# Side-chain swaps in a minibinder against a DUF1871 family protein

The target is a DUF1871 family protein from Paenibacillus.

Target sequence: MGEHPSTSQIAILKQKYTELYPQAEALVNAWDPVGLIGGGAPPDEYDCITVQLLELLDQGKNAAEIYQFILQELYDHFGMGLNTVKEENLGPYIRKHKDFSSAIVHWYEELNLTVDLD

Starting binder sequence: MDEKKIAKLYKQNKKQIKKLKKLSFEDLSEETIDFVMFVFAEVIFDLDGEGVLKNLKKMPKKQRMKFAKKIFDPNRDKIYDFLIKNEKKLLKIN

Co-folded model of the target and the binder:
């Protein structure tokens, strides 16, 4: 099992990423991998995942590395690893999480490209 | 979906399930929490619910219960509605 940030560590990381956090939170909540937001949970319900994603993106991780991270987090948080996905659902399940992984990397890279460094 | 398993577990837990909208997560027995998580996995997410429960039981109990509450609170009504809507069918399955 992976180590998860504590409540106080989550607060520190949200502060570190203050300007990016609302956009990252929106992407994670739209992805809503276990239906928590759709069920009425508060928008900070995925904070543990969101702060860790921002750390990985800041380290320059690519979409494949993000995909592996989110698979491990779904297993570690909710017990929802690939081994629990029924055969007929495996393709769509993998596609959903790979698409999210690509989307969040693309979002982060586009921020870097739009920054005026001149 | 494993209807036979859901029916067996419903019969074992129906007393708490019938009160589900009035009970907090902390009022639920561990057996009922496991059943609710099984239904969430099997019915709401179309996963192997036995596999999900097995994976969850590998984590420390406090952490498992914290995560179970995160799933239960927003999905309580969906789980309740499914089980009560289907109660007559579930009680007849052997």
């Amino acid at each position: 099992m992976g180590e998860h940030p504590s409540t106080s560590q989550i607060a520190i990381l949200k502060q570190k990423y203050t300007e990016l956090y609302p956009q990252a939170e929106a992407l994670v909540n739209a992805w809503d991998p276990v239906g928590l937001i759709g069920g009425g949970a508060p928008p900070d319900e995925y904070d543990c995942i969101t702060v860790q994603l921002l750390e990985l993106l800041d380290q320059g991780k690519n979409a494949a590395e993000i995909y592996q991270f989110i698979l491990q987090e779904l297993y570690d948080h909710f017990g929802m690893g690939l081994n629990t996905v029924k055969e007929e659902n495996l393709g769509p399940y993998i596609r959903k999480h790979k698409d999210f992984s690509s989307a969040i990397v693309h979002w982060y890279e586009e921020l870097n490209l739009t920054v005026d460094l001149d | 979906m494993d209807e036979k398993k859901i029916a067996k577990l419903y019969k074992q837990n129906k007393k708490q399930i019938k009160k589900l909208k009035k009970l907090s997560f902390e009022d639920l027995s561990e057996e009922t929490i496991d059943f609710v998580m099984f239904v969430f996995a099997e019915v709401i997410f179309d996963l192997d619910g036995e596999g999900v429960l097995k994976n969850l039981k590998k984590m420390p109990k406090k952490q498992r219960m914290k995560f179970a509450k995160k799933i239960f609170d927003p999905n309580r009504d969906k789980i309740y509605d499914f089980l009560i809507k289907n109660e007559k069918k579930l009680l007849k399955i052997n």

All structures and binding effects described here come from computation rather than measurement.

## Candidate 1

Serine in place of Gln63 in the binder produces equivalent predicted binding when compared with the starting design, our first reference. Gln63, in binder helix 4, only grazes the target's His4, and the shorter serine finds no lasting partner. There seems to be little here to lose, and we keep the glutamine.

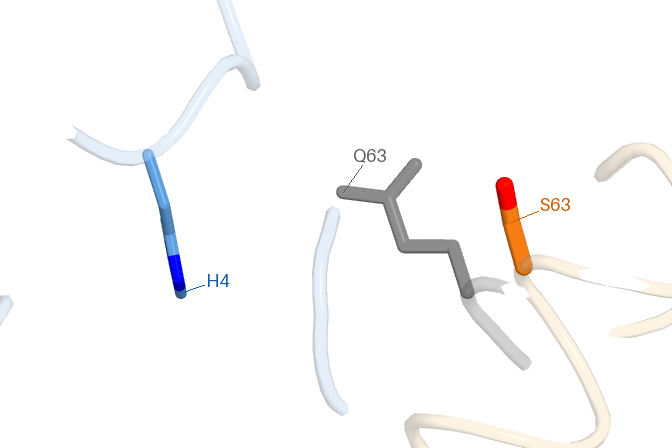
Serine (orange) in place of binder Gln63 (gray), with target His4 in blue. In every panel, a dashed line is a polar contact in that particular model; the text follows the consensus of the predictions, so the two can differ.

## Candidate 2

Predicted affinity goes down for the variant with arginines in place of binder Lys70 and Ile71. In the reference, these helix 4 neighbors have different surroundings: Lys70 lies against target Glu45, while Ile71 brushes target Leu36 and Phe78.

The variant cannot be placed reliably on the target, so its contacts are unknown. A long, charged side chain may be unwelcome beside hydrophobic ones, but we cannot separate the effects of the two swaps. Neither is kept.

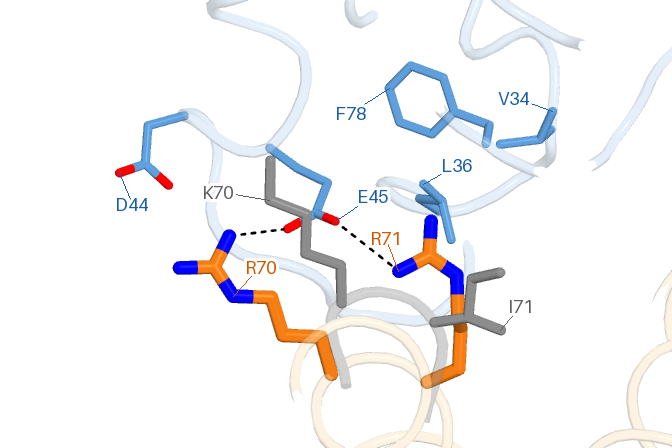
Arginines in place of binder Lys70 and Ile71, with target Val34, Leu36, Asp44, Glu45 and Phe78.

## Candidate 3

Leucine in place of binder Gly51 is evaluated for its effect on binding, and the computed call is neutral. The glycine, in helix 3, makes only glancing contact with target Thr84. Leucine reaches target Asn83 as well, but just as lightly, so the added hydrocarbon probably buries little surface. Gly51 stays.

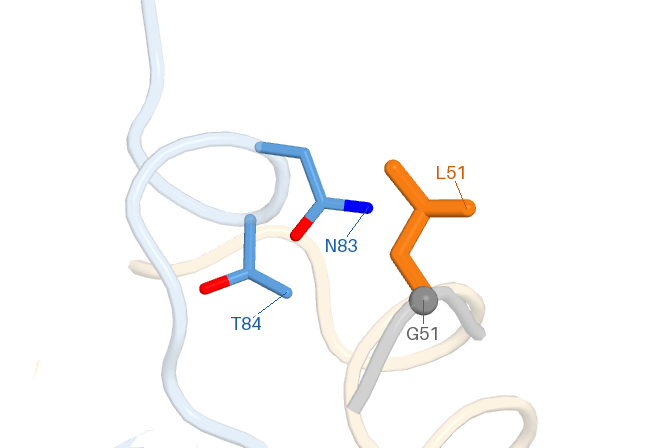
Leucine in place of binder Gly51, with target Asn83 and Thr84.

## Candidate 4

What is modeled here is alanine in place of binder Pro74, and it appears to enhance binding. The proline rests against target Gly39 and Ala41, and alanine retains only the Gly39 contact, so added packing is not the explanation.

The position lies in helix 4, however, and proline lacks the amide hydrogen used in helical hydrogen bonding. A more comfortable backbone is a plausible cause. The Ala74 design becomes the reference.

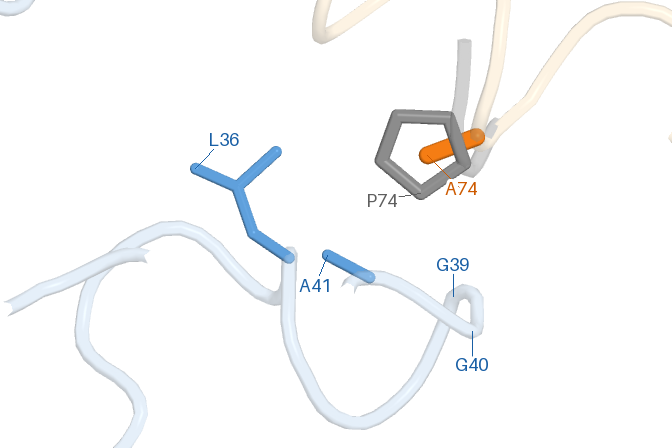
Alanine in place of binder Pro74, with target Leu36, Gly39, Gly40 and Ala41.

## Candidate 5

For this binder, leucine in place of Asp48 is predicted to hinder binding severely. Asp48 sits in the loop between helices 2 and 3, where it lies against target Thr84 and shares a backbone-to-backbone hydrogen bond with it. The variant has no dependable binding pose.

Leucine has the same backbone groups, which suggests that the aspartate side chain matters, perhaps by holding the loop in shape, as short polar residues often do. We keep Asp48.

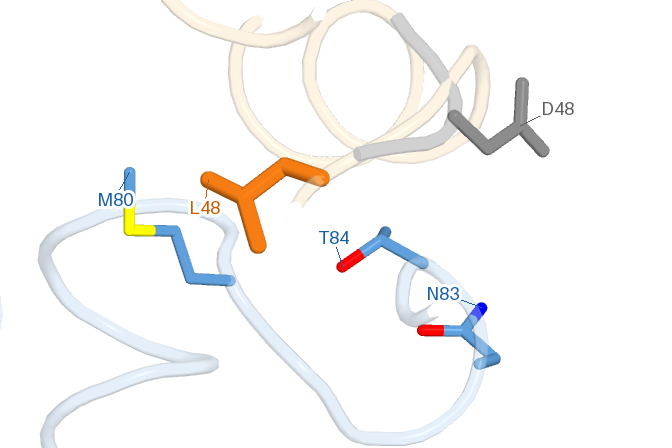
Leucine in place of binder Asp48, laid onto the reference pose, with target Met80, Asn83 and Thr84.

## Candidate 6

Compared with the reference, leucine in place of binder Phe45 produces about the same predicted binding. From helix 2, the ring covers target Pro33, Val34, Gly35 and Met80. Leucine holds on to Met80 alone, while binder Ile71 settles against target Leu36. For all the surface it covers, the ring looks dispensable, but the reference is unchanged.

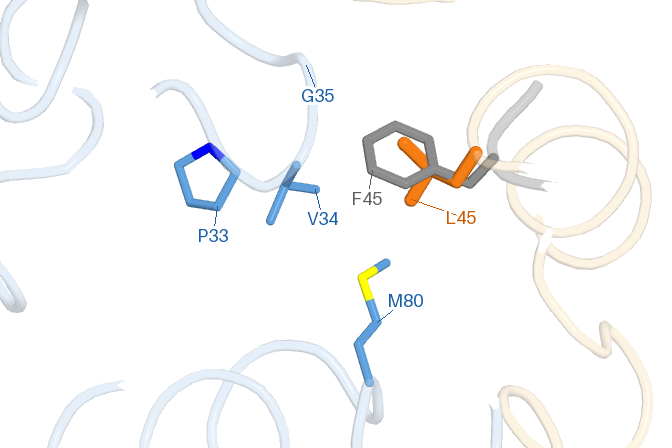
Leucine in place of binder Phe45, with target Pro33, Val34, Gly35 and Met80.

## Candidate 7

Predicted affinity falls sharply with proline in place of binder Leu47. This loop leucine nestles among target Met80, Thr84 and Val85, a largely nonpolar patch well suited to a branched aliphatic side chain. With proline, the binder's placement becomes uncertain. Proline both shortens the side chain's reach and restricts the backbone, and either could be responsible. Leu47 stays.

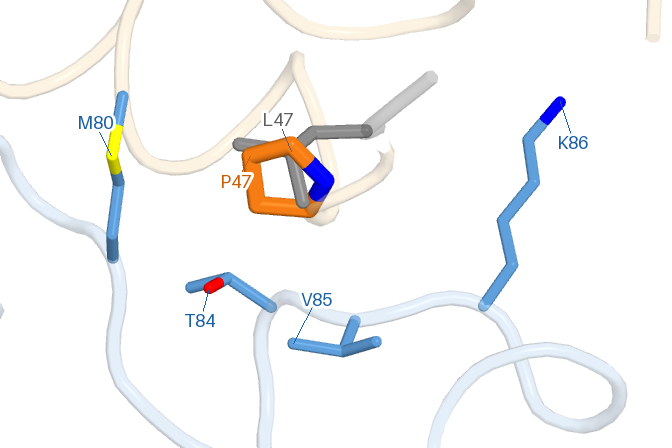
Proline in place of binder Leu47, with target Met80, Thr84, Val85 and Lys86.

## Candidate 8

Methionine in place of binder Phe67 is evaluated next, and the predicted effect on binding is neutral. Phe67, in helix 4, touches target Val34 and Phe78. Methionine preserves the Phe78 contact and gives up Val34, which binder Ile71 now meets instead. A flexible hydrophobic side chain apparently does as well here as an aromatic one. The swap is not carried forward.

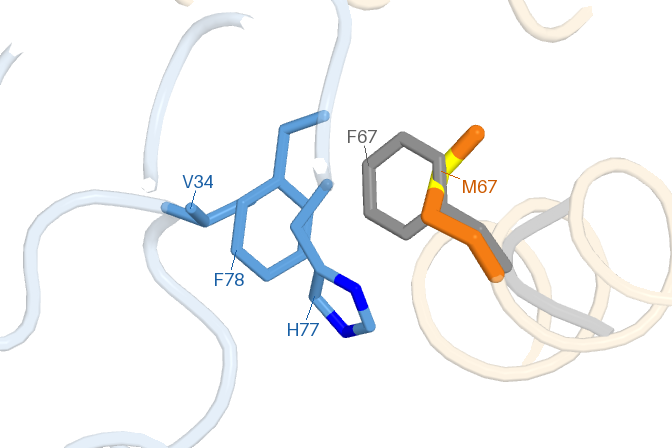
Methionine in place of binder Phe67, with target Val34, His77 and Phe78.

## Candidate 9

The model in this case has histidine in place of binder Phe40 and leucine in place of binder Phe67, and the pair appears to enhance binding. Phe40, in helix 2, makes nonpolar contact with target Val34 and Met80, whereas histidine hydrogen-bonds to the Val34 backbone. Leu67 behaves like the methionine before it, staying with target Phe78 while binder Ile71 takes up Val34.

The hydrogen bond is a tempting explanation, but neither swap is tested alone, so the credit belongs to the pair. Both enter the reference.

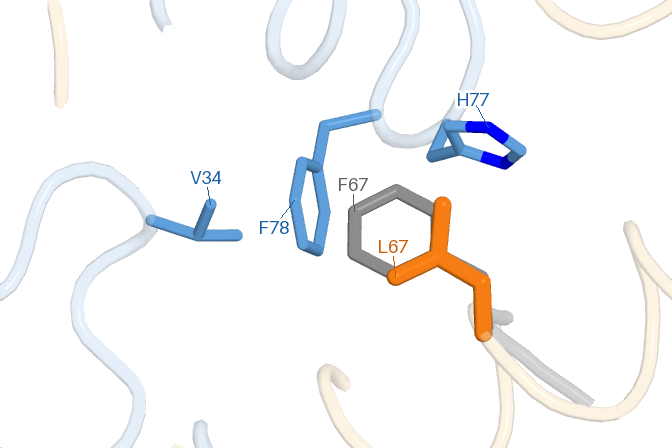
Leucine in place of binder Phe67, with target Val34, His77 and Phe78.

## Candidate 10

For this binder, asparagine in place of Phe45 helps predicted binding. It gives up the ring's packing along target Pro33, Val34 and Gly35, keeps Met80, and hydrogen-bonds to the Val34 backbone. Leucine was neutral here, albeit in an earlier reference, so the amide probably offers something beyond smaller size.

The interface also shifts elsewhere. Binder Lys78 gains a hydrogen bond to the backbone of target Gly38, while binder Asp46 loses its backbone hydrogen bond to target Asn89. Binder Ile71 and Ala74 draw away from target Val34 and Gly39, respectively. Asn45 is carried forward.

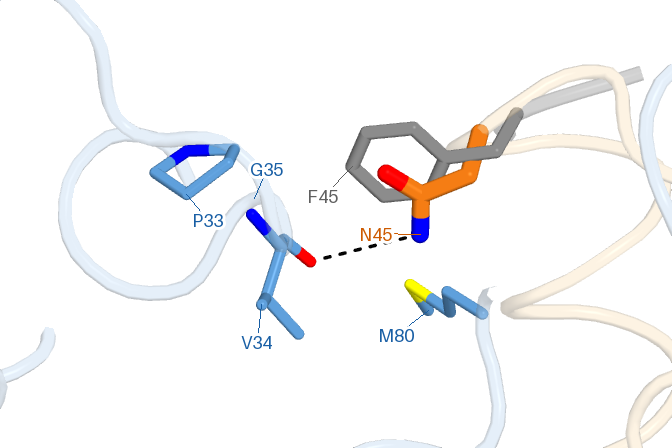
Asparagine in place of binder Phe45, with target Pro33, Val34, Gly35 and Met80.

## Candidate 11

Serine in place of His40 and phenylalanine in place of Leu47 in the binder produce much looser predicted binding than the reference. Serine loses the histidine's hydrogen bond and packing with target Val34 and finds nothing steady instead. Phenylalanine retains the leucine's target partners, Met80, Thr84 and Val85, and adds Tyr93.

Binder Asp46 regains its backbone bond to target Asn89, but binder Leu56 leaves target Gly79, and binder Asn75 loses its hydrogen bond to the backbone of target Gly35. Serine may be too short, the ring may displace the binder, or both. Neither swap is kept.

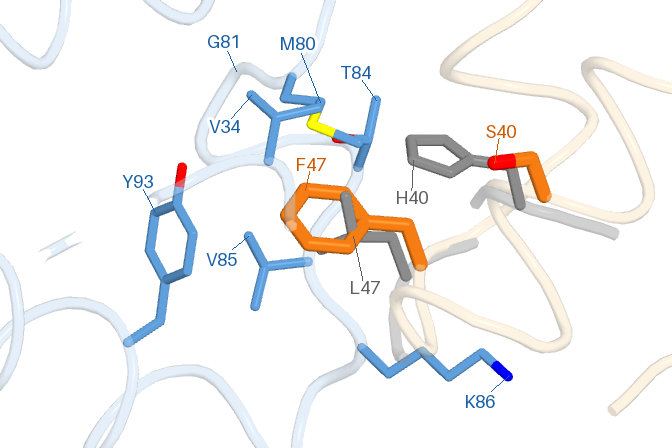
Serine in place of binder His40 and phenylalanine in place of binder Leu47, with target residues including Val34, Met80, Thr84, Val85 and Tyr93.

## Candidate 12

Predicted affinity stays about the same with asparagine in place of binder Asp46. This loop aspartate forms a salt bridge with target Lys86 and a hydrogen bond with target Asn89. Asparagine merely skims both, while binder Lys78 gains contact with target Gly39.

The salt bridge may be worth little, as is common when water competes for the charges, or the new contact may offset its loss. Asp46 remains.

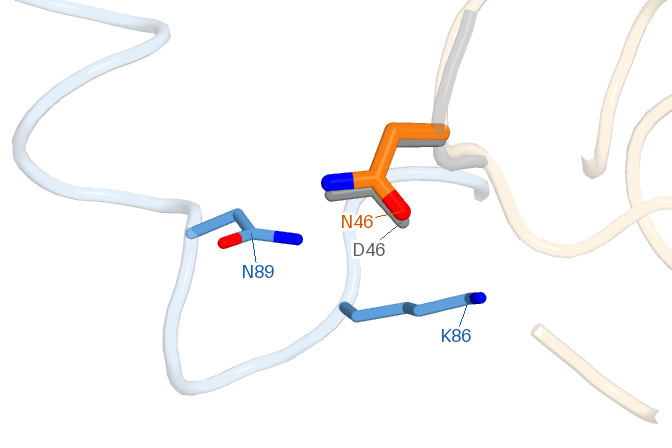
Asparagine in place of binder Asp46, with target Lys86 and Asn89.

## Candidate 13

Threonine in place of binder Ala74 is assessed for binding, and the computed call is neutral. In the current reference, the alanine leans on target Leu36. Threonine meets target Ala41 instead, as binder Lys70 picks up Leu36 and binder Asn45 closes against target Val34. The contacts seem to be redistributed without net benefit, consistent with the earlier gain coming from the removal of proline. We keep Ala74.

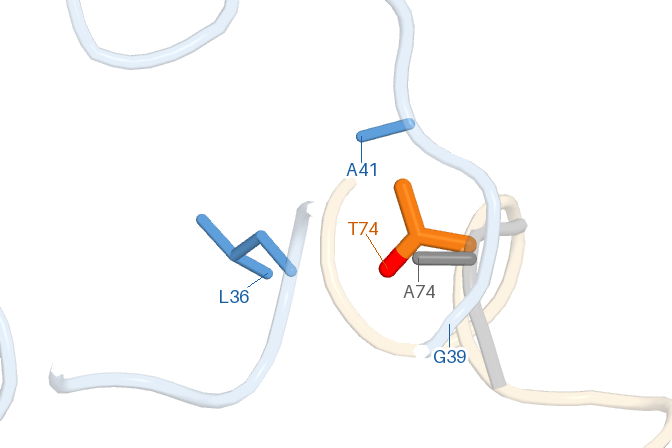
Threonine in place of binder Ala74, with target Leu36, Gly39 and Ala41.

## Candidate 14

What is modeled this time is tyrosine in place of binder Lys70, and it appears to impair binding greatly. The reference lysine lies along target Glu45 and now forms a salt bridge with it. Tyrosine still touches the glutamate but cannot pair with its charge.

Farther along helix 4, binder Asn75 and Lys78 lose their hydrogen bonds to the backbone of target Gly35 and Gly38. The salt bridge may therefore help position this whole stretch of helix. Lys70 stays.

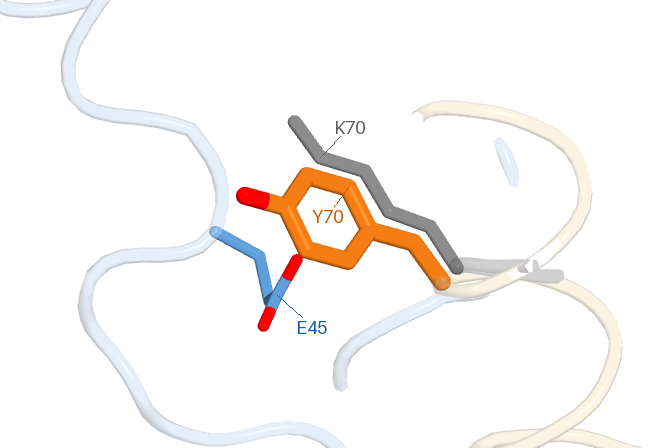
Tyrosine in place of binder Lys70, with target Glu45.

## Candidate 15

For this binder, valine in place of Ile71 is predicted to help binding. Both side chains only brush target Leu36, so the local contacts do not explain the gain. Binder Lys78 does come to rest against target Gly39, and a smaller residue might let helix 4 sit closer, although the same contact appears in candidate 12 without a net benefit. Val71 enters the reference.

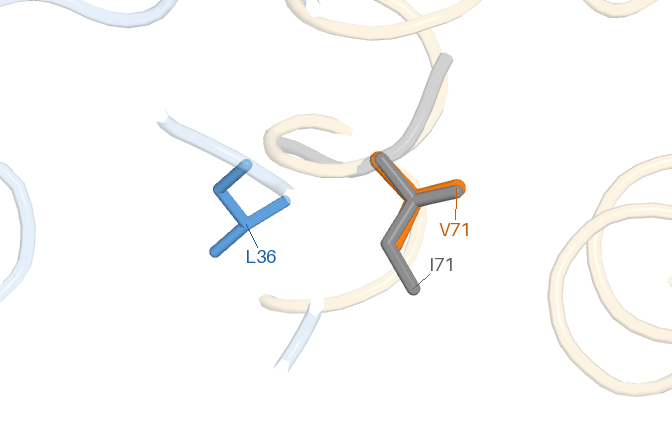
Valine in place of binder Ile71, with target Leu36.

## Candidate 16

Compared with the reference, tryptophan in place of binder Lys58 produces equivalent predicted binding. The lysine, in helix 3, has only marginal contact with target Tyr75 at this stage. Tryptophan finds no stable partner, and binder Met59 slips off target Phe78. The position seems too peripheral for a large ring to be useful, and Lys58 stays.

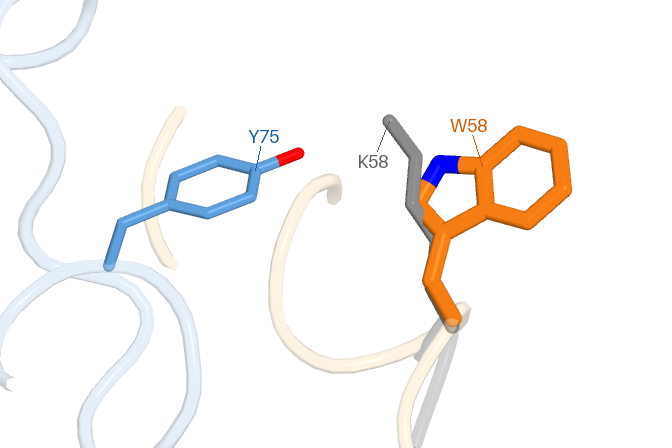
Tryptophan in place of binder Lys58, with target Tyr75.

## What this target wants from a binder

The best design is candidate 15, which carries His40, Asn45, Leu67, Val71 and Ala74. It is predicted to bind far better than the starting design, and its interface is modeled with confidence.

Final binder sequence: MDEKKIAKLYKQNKKQIKKLKKLSFEDLSEETIDFVMFVHAEVINDLDGEGVLKNLKKMPKKQRMKLAKKVFDANRDKIYDFLIKNEKKLLKIN

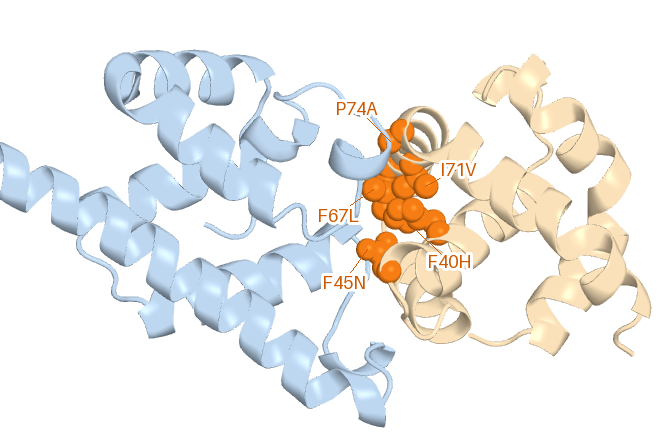
The final complex, with the target pale blue, the binder pale orange and the side chains that differ from the start as orange spheres.

Along the target's backbone from Val34 to Gly38, the predictions favor polar side chains able to form hydrogen bonds. Binder His40 and Asn45 both bond to Val34, while binder Asn75 and Lys78 bond to Gly35 and Gly38. Of these binder residues, only Asn45 is supported by a single swap.

Around target Phe78 to Val85, they favor hydrophobic side chains of moderate size. Binder Leu47 fills the patch formed by target Met80, Thr84 and Val85, with binder Asp48 pairing backbones with Thr84 beside it. Binder Leu56, Met59 and Leu67 gather around target Phe78.

On binder helix 4, they favor lysine at 70 opposite target Glu45, a compact valine at 71, and alanine or threonine over proline at 74. Charge pairs appear unequal in value, since the one between binder Asp46 and target Lys86 can go at little predicted cost.

The changes the models argue against most strongly are proline at binder position 47, leucine at 48, tyrosine at 70, and serine at 40 combined with phenylalanine at 47. Paired arginines at 70 and 71 are also disfavored, and extra bulk at the peripheral positions 51 and 58 brings no predicted gain.